# Antibody Fv variants against a deazaflavin-dependent oxidoreductase

The target is a deazaflavin-dependent oxidoreductase of the nitroreductase family, from Actinomycetes.

Target sequence: MFGSPLVGVVNRLFVGLLGAPVLGRFARRGLTRIRYVGRRSGRTVETPVGYRRAGDEIVINVLAPDKKVWWRNFTGDGGPITLLDVDGGRAGYAVAHRDARGRVEVRVRLG

Starting Fv, with VH and VL each numbered sequentially: VH: QVQLVQSGAEVKKPGASVKVSCKASGYTSTFHYAHWVRQAPGQGLEWMGRILIIFDIKKYAPRLQDRVTMTRDTSTSTVYMELSSLRSEDTAVYYCARMPWDTPAELYWGQGTTVTVSS VL: DVVMTQSPLSLPVTLGQPASISCKSSQSFVDGDGEYNVNWFQQRPGQSPRRLIYETSKRDSGVPDRFSGSGSGTDFTLKISRVEAEDVGVYYCMQLIDYSWTFGQGTRLEIK

The predicted pose of the binder on its target:
């Protein structure tokens, strides 16, 4: 997955996760590395994610959220995040939300 | 080369307010926290708060939250710290610092601003 | 509230000898983000603080390799392998938590 052409392969995987054809038709899909500093550890973290974008909003559906740590950095009041491969590097503010079915969505407001 | 230049020394009476500025040159402002730290004579460093510049999101030290206000002017690359209801124990050197939220290898300090509160 | 406790508070050292400063964090938990890290700062009289070490052990740009940091959990150490005259000053540890800073009380290093 890493180092391959990002748009085609990753977009196919994430289309299935987004679910609704109507909602997805207006959103651009992509792959980006995210970078942030852990709010407790102070350590820089980079990890690739798939996303949907509509305007200045990015939505990341977290695959296998119970096996991943990164989204927990953005629970509560959230925190700053860098989207390294969106528009050549964009600032964002990320907030994670877990729904009643246990799915995790991270919403990013672009700055 | 990033440089932070702070406003000049201030002498204030108890009960007044002071507003210290910190202007950055030599960089873009998109990915930074600005922090304010003060140091009373002979004392250690005290963190006062931070502002996430692009989003204007602030957090203040609990001891100061009722008296401190941090603002920014992105058009001039300047951040401000205002401390109200000044007391003699607010006499200190006030420092601004900037660091990117995603690149902890970078940290820049201002030169400091002396604020003296006396009757 | 998190408290960073340094020892010693005063550190007289013979020129050319090693120096070691301890910093302990009062944090009661580690969450899935990994272990906590510290930064180390040097301050000469009348000057702004200068960072020496970030992420516990990484030297900042321009910092001589005689400065090193180590530690894990709640216990951290700054070492100077050979103290030079220019190293006189006050040293602070600092922990970054929720993008906020908490300083230790400082250690004043002097040449005997």
């Amino acid at each position: 997955m890493f180092g391959s052409p990002l748009v085609g392969v990753v977009n196919r995987l994430f289309v299935g996760l987004l679910g609704a054809p109507v909602l997805g038709r207006f959103a651009r899909r992509g792959l980006t590395r995210i970078r942030y500093v852990g709010r407790r550890s102070g350590r820089t973290v980079e990890t690739p994610v798939g996303y949907r974008r509509a305007g200045d909003e990015i939505v990341i559906n977290v695959l296998a959220p119970d096996k991943k740590v990164w989204w927990r950095n953005f629970t509560g009041d959230g925190g700053p995040i860098t989207l390294l491969d969106v528009d050549g590097g964009r600032a964002g503010y990320a907030v994670a939300h877990r729904d009643a079915r246990g799915r995790v969505e991270v919403r990013v407001r672009l700055g | 080369q990033v440089q932070l230049v702070q406003s000049g020394a201030e002498v204030k009476k108890p009960g007044a307010s002071v507003k210290v500025s910190c202007k950055a040159s030599g960089y873009t402002s998109t990915f930074h926290y600005a922090h304010w730290v003060r140091q009373a004579p002979g004392q250690g460093l005290e963190w006062m708060g931070r502002i996430l510049i692009i989003f204007d999101i602030k957090k203040y030290a609990p001891r100061l939250q009722d008296r401190v206000t941090m603002t920014r002017d992105t058009s001039t690359s300047t951040v401000y710290m205002e401390l109200s209801s000044l007391r003699s124990e607010d006499t200190a050197v006030y420092y601004c610092a900037r660091m990117p939220w995603d690149t902890p290898a970078e940290l820049y300090w201002g030169q400091g601003t002396t604020v003296t509160v006396s009757s | 509230d998190v408290v960073m406790t340094q020892s010693p508070l005063s550190l007289p050292v013979t020129l050319g000898q090693p120096a070691s400063i301890s910093c302990k964090s009062s944090q009661s938990f580690v969450d899935g983000d990994g272990e906590y890290n510290v930064n180390w700062f040097q301050q000469r009289p009348g000057q702004s603080p200068r960072r020496l070490i970030y992420e516990t052990s990484k030297r900042d740009s321009g910092v001589p390799d005689r400065f090193s940091g180590s530690g894990s959990g709640t216990d951290f150490t700054l070492k100077i392998s050979r103290v030079e005259a220019e190293d006189v000053g006050v040293y602070y540890c600092m922990q970054l938590i929720d993008y906020s800073w908490t300083f230790g009380q400082g250690t004043r290093l002097e040449i005997k």

Every structure and outcome here is a computed prediction, not a lab measurement.

## Mutant 1: VH W101F

VH W101, in CDR-H3, lies against target P80, I81 and A91 and hydrogen-bonds to target T82. With phenylalanine here, the Fv is predicted to bind better than the starting design, and the swap is kept.

VH F101 retains the packing without the hydrogen bond. The smaller ring probably fits this nonpolar patch more comfortably.

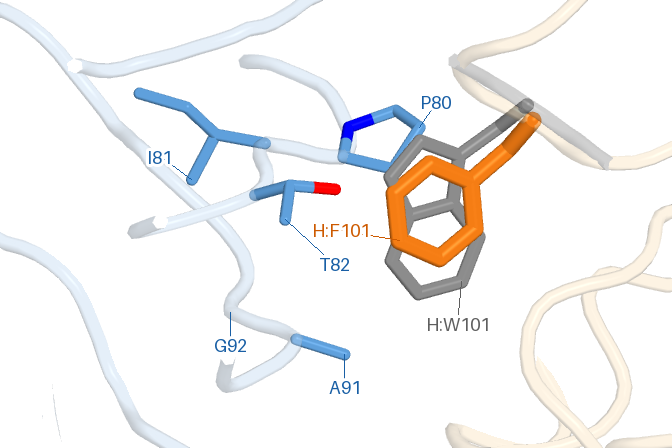
VH W101F, with the old side chain gray, the new one orange, and target P80, I81, T82 and A91 blue. Only one of the repeated predictions is pictured each time, with dashes for its possible hydrogen bonds; the text goes by what most predictions agree on, which may be fewer bonds.

## Mutant 2: VH P104T

VH P104, also in CDR-H3, rests on target V37. Bearing P104T, the binder is expected to bind more strongly than the best design so far, so this swap also carries forward.

Threonine still touches target V37 and adds backbone and side-chain hydrogen bonds to target T44. VL E55 also gains a bond to that residue's backbone. Proline has neither an amide hydrogen nor a hydroxyl, so the new polar pairing plausibly explains the gain.

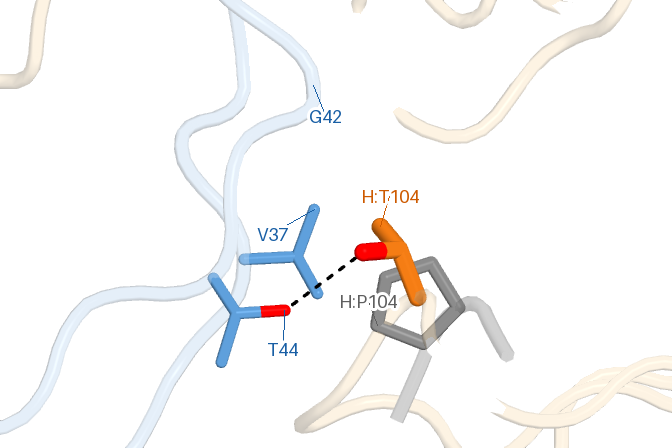
VH P104T beside target V37, G42 and T44.

## Mutant 3: VL N37D

VL N37, in CDR-L1, hydrogen-bonds to the backbone of target S41 through both backbone and side chain. The aspartate mutant is modelled to associate about as readily as the best design so far and is set aside.

The backbone pairing survives, while the side chain trades its hydrogen bond for a salt bridge to target R43. VL F29 also leaves target R40, and these changes may cancel.

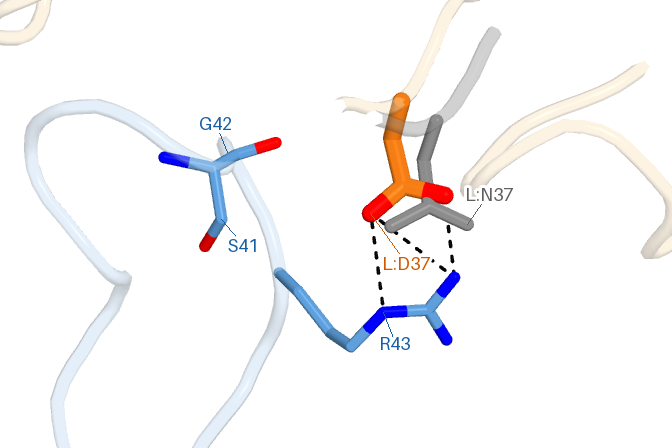
VL N37D beside target S41, G42 and R43.

## Mutant 4: VH T103L

VH T103, in CDR-H3, only grazes target V37 and T44. The bottom line on T103L is far poorer predicted binding, so threonine stays.

Leucine settles against target V37, but VH L52 loses target P80 and VH F101 loses target I81. The extra bulk seems to shift the heavy chain on the nonpolar patch.

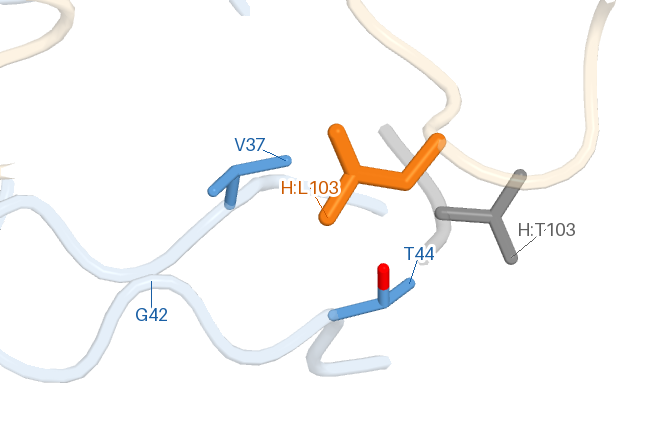
VH T103L with target V37, G42 and T44.

## Mutant 5: VL E35D

VL E35, in CDR-L1, makes faint contact with target S41 and R43. The E35D mutant is predicted to bind about the same as the best design so far and is not kept.

Aspartate only brushes target S41. Shortening such a loosely engaged side chain apparently costs little.

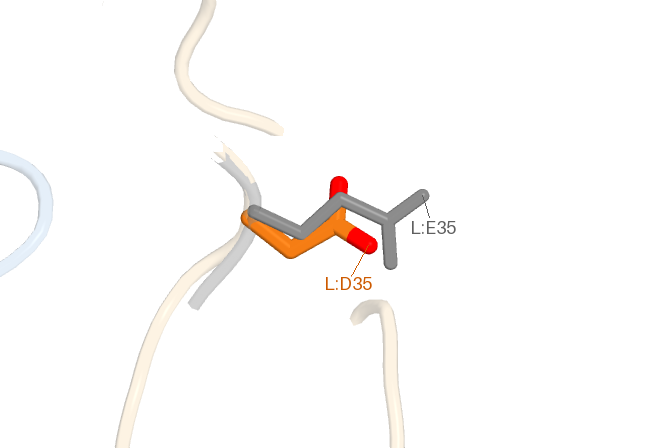
VL E35D, with no target residue close enough to draw.

## Mutant 6: VL I97V

VL I97, in CDR-L3, sits at the fringe of target R39 and R40. Carrying valine, the binder has essentially unchanged predicted strength, and isoleucine stays.

Valine is just as marginal, suggesting that the missing methyl group does little. VL F29 loses target R40 without evident penalty.

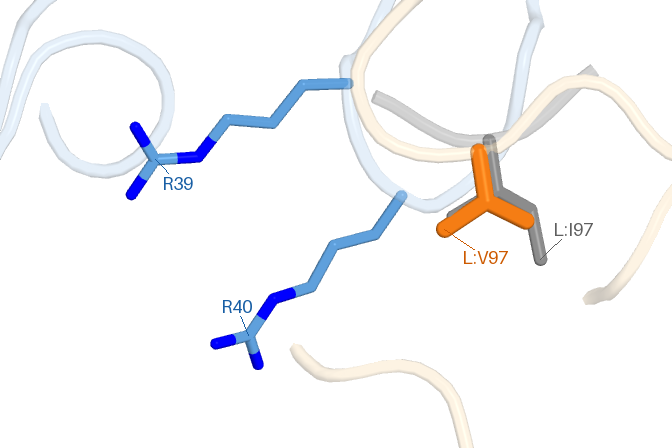
VL I97V near target R39 and R40.

## Mutant 7: VL I97E

This swap puts an acid where VL I97 skims target R39 and R40. The mutant is expected to associate about as readily as the best design so far, which stands.

Glutamate forms no salt bridge, and VL Y99 loses its packing with target P80. A nearby opposite charge evidently needs suitable geometry to help.

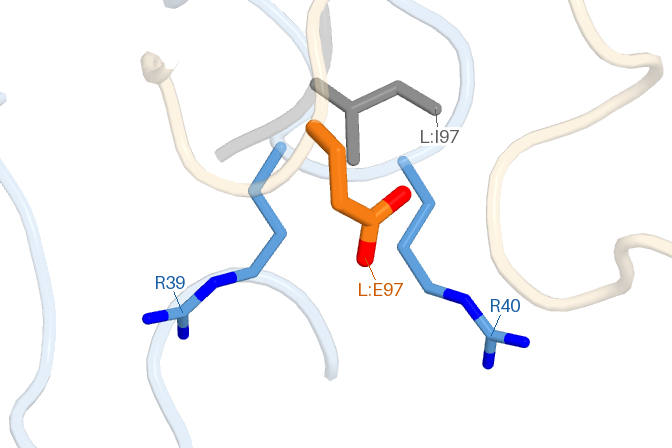
VL I97E near target R39 and R40.

## Mutant 8: VL D33N

VL D33, in CDR-L1, has a hydrogen bond to target S41 and a backbone hydrogen bond with target R43. On balance, D33N leaves predicted binding about where it is, and aspartate stays.

Asparagine loses these bonds and only grazes target V69. They may contribute little, though the contacts do not show why.

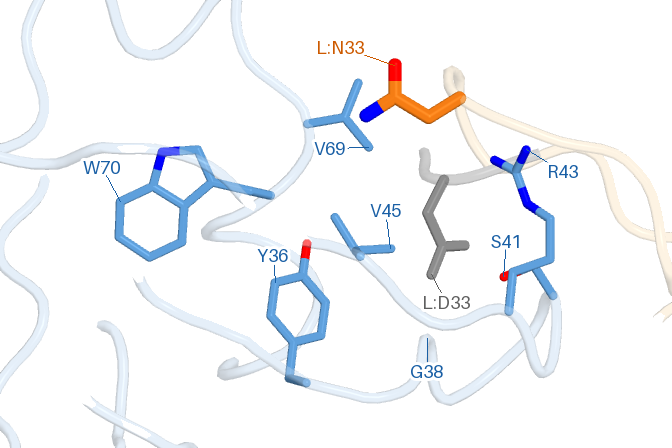
VL D33N among target G38, S41, R43 and V69.

## Mutant 9: VL E55Y

VL E55, in CDR-L2, lies against target R43 and hydrogen-bonds to the backbone and side chain of target T44. The tyrosine mutant is predicted to bind worse than the best design so far and is dropped.

Tyrosine keeps those contacts, and VL E35 gains a salt bridge to target R43. However, VH T104 loses its bonds to target T44, and VL Y36 stops packing against target R40. The ring likely crowds its neighbors.

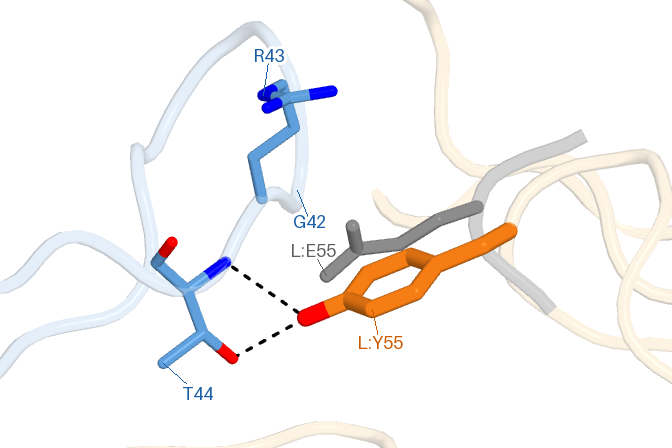
VL E55Y beside target G42, R43 and T44.

## Mutant 10: VL E35Y

Here an aromatic ring replaces VL E35, which lightly touches target S41 and R43. Bearing E35Y, the binder is computed to bind with similar strength, so the best design so far is unchanged.

Tyrosine hardly reaches target S41, although VH T104 now meets target R43. As with aspartate, the side chain seems too peripheral to matter in this background.

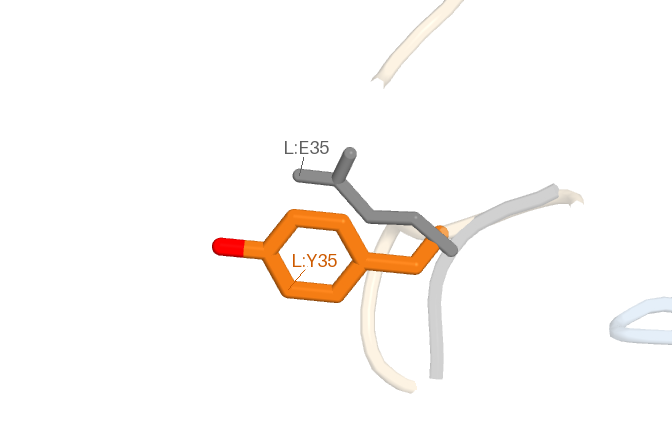
VL E35Y, with no target residue within drawing range.

## Mutant 11: VH D102E

VH D102, in CDR-H3, nestles against target R35 and T82, with a salt bridge to the former and a hydrogen bond to the latter. The glutamate mutant is modelled to associate far less readily than the best design so far and is discarded.

The salt bridge and hydrogen bond persist, but packing against target T82 goes, as do the bonds from VH T104 to target T44. Since the charge is the same, the added length probably displaces the loop.

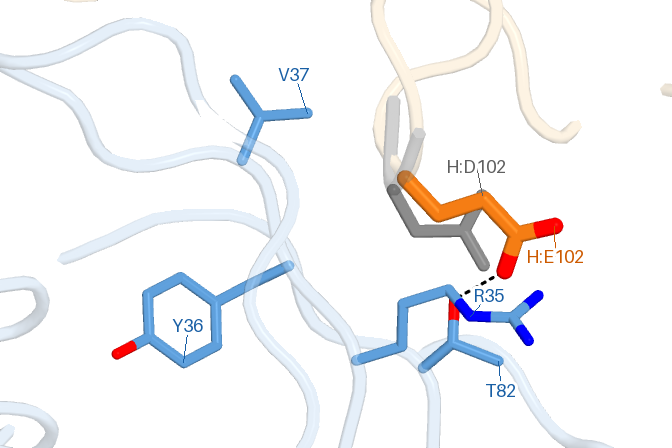
VH D102E with target R35, Y36, V37 and T82.

## Mutant 12: VL N37S

VL N37 holds the backbone of target S41 through hydrogen bonds. The upshot of N37S is improved predicted binding, making this the best design so far.

Serine keeps the backbone pairing, bonds to the backbones of target S41 and G42, and lies against target R43. VL Y36 gains a backbone hydrogen bond with target R43. At target R40, VL V30 replaces VL F29 and VL D33 forms a salt bridge. A small hydroxyl side chain may let CDR-L1 seat more closely than asparagine or aspartate allows.

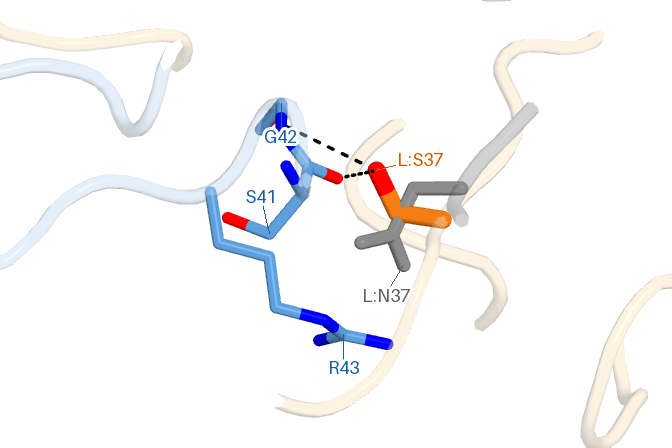
VL N37S beside target S41, G42 and R43.

## Mutant 13: VL I97V

With VL S37 in place, VL I97 still only skirts target R39 and R40. The valine mutant is predicted to bind about the same as the best design so far and is not adopted.

Valine brushes target R39, and VL V30 loses target R40. The position appears tolerant in either background.

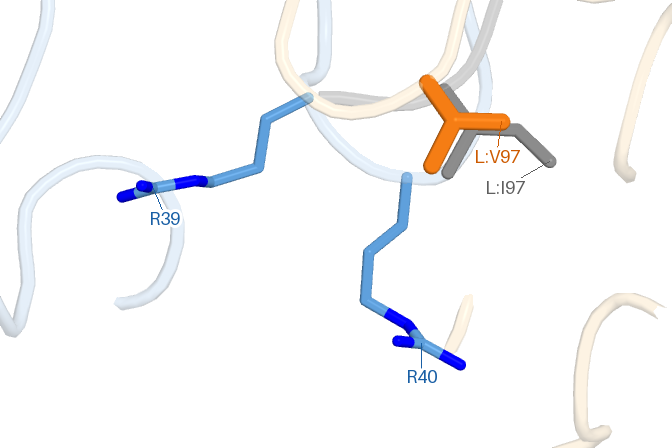
VL I97V alongside target R39 and R40.

## Mutant 14: VL G32P

VL G32, in CDR-L1, is just within reach of target V69. Bearing proline, the binder shows about the same predicted strength, and glycine stays.

Proline grazes target V69 and R72. VL D31 takes up contact with target R40 as VL V30 and D33 let go, salt bridge included. The loop seems to have comparable alternative ways of meeting this arginine.

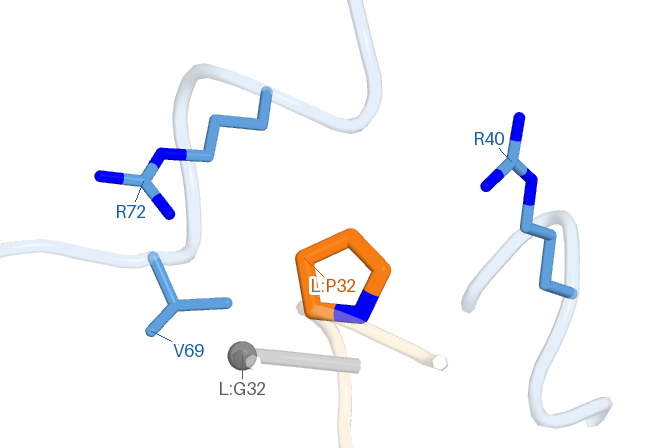
VL G32P near target R40, V69 and R72.

## VH W101F + VH P104T + VL N37S

The best design overall combines these swaps and is predicted to bind far better than the start.

Final sequence: VH: QVQLVQSGAEVKKPGASVKVSCKASGYTSTFHYAHWVRQAPGQGLEWMGRILIIFDIKKYAPRLQDRVTMTRDTSTSTVYMELSSLRSEDTAVYYCARMPFDTTAELYWGQGTTVTVSS VL: DVVMTQSPLSLPVTLGQPASISCKSSQSFVDGDGEYSVNWFQQRPGQSPRRLIYETSKRDSGVPDRFSGSGSGTDFTLKISRVEAEDVGVYYCMQLIDYSWTFGQGTRLEIK

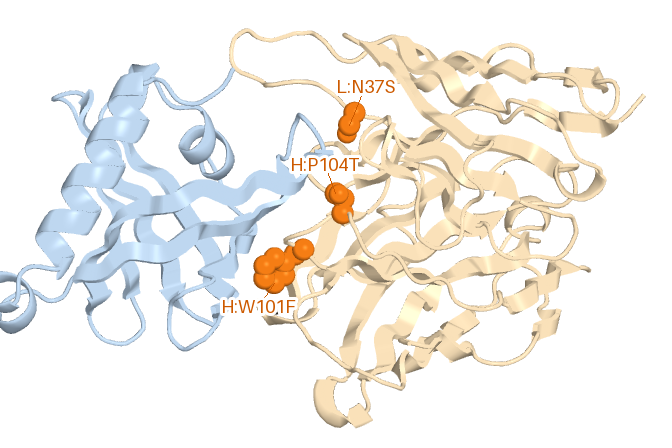
The whole final complex, with the target pale blue, the binder pale orange, and VH W101F + VH P104T + VL N37S as orange spheres.

## What the target wants from a binder

The predictions favor nonpolar cover over target P80, I81, A91 and Y93. Phenylalanine suits VH 101 better than tryptophan. VH F31, Y33, L52, F55 and I57 complete that cover, though no swap tests them.

Along target residues 35–44, the predictions favor compact polar side chains: aspartate at VH 102 for target R35 and nearby T82, threonine at VH 104 for target T44, and serine at VL 37 for the backbone of target S41 and G42. Glutamate at VL 55 meets target R43 and T44, while VL D98 and Y99 bond to the backbone of target R39 and V37, respectively.

VL 32, 33, 35 and 97 tolerate the swaps tried without benefit. VL 33 and 35 are tested only before N37S, however, and both form salt bridges in the final model.

The predictions argue against added bulk or length, as in VH D102E, VH T103L and VL E55Y. Each keeps or gains local contacts while neighboring residues lose theirs.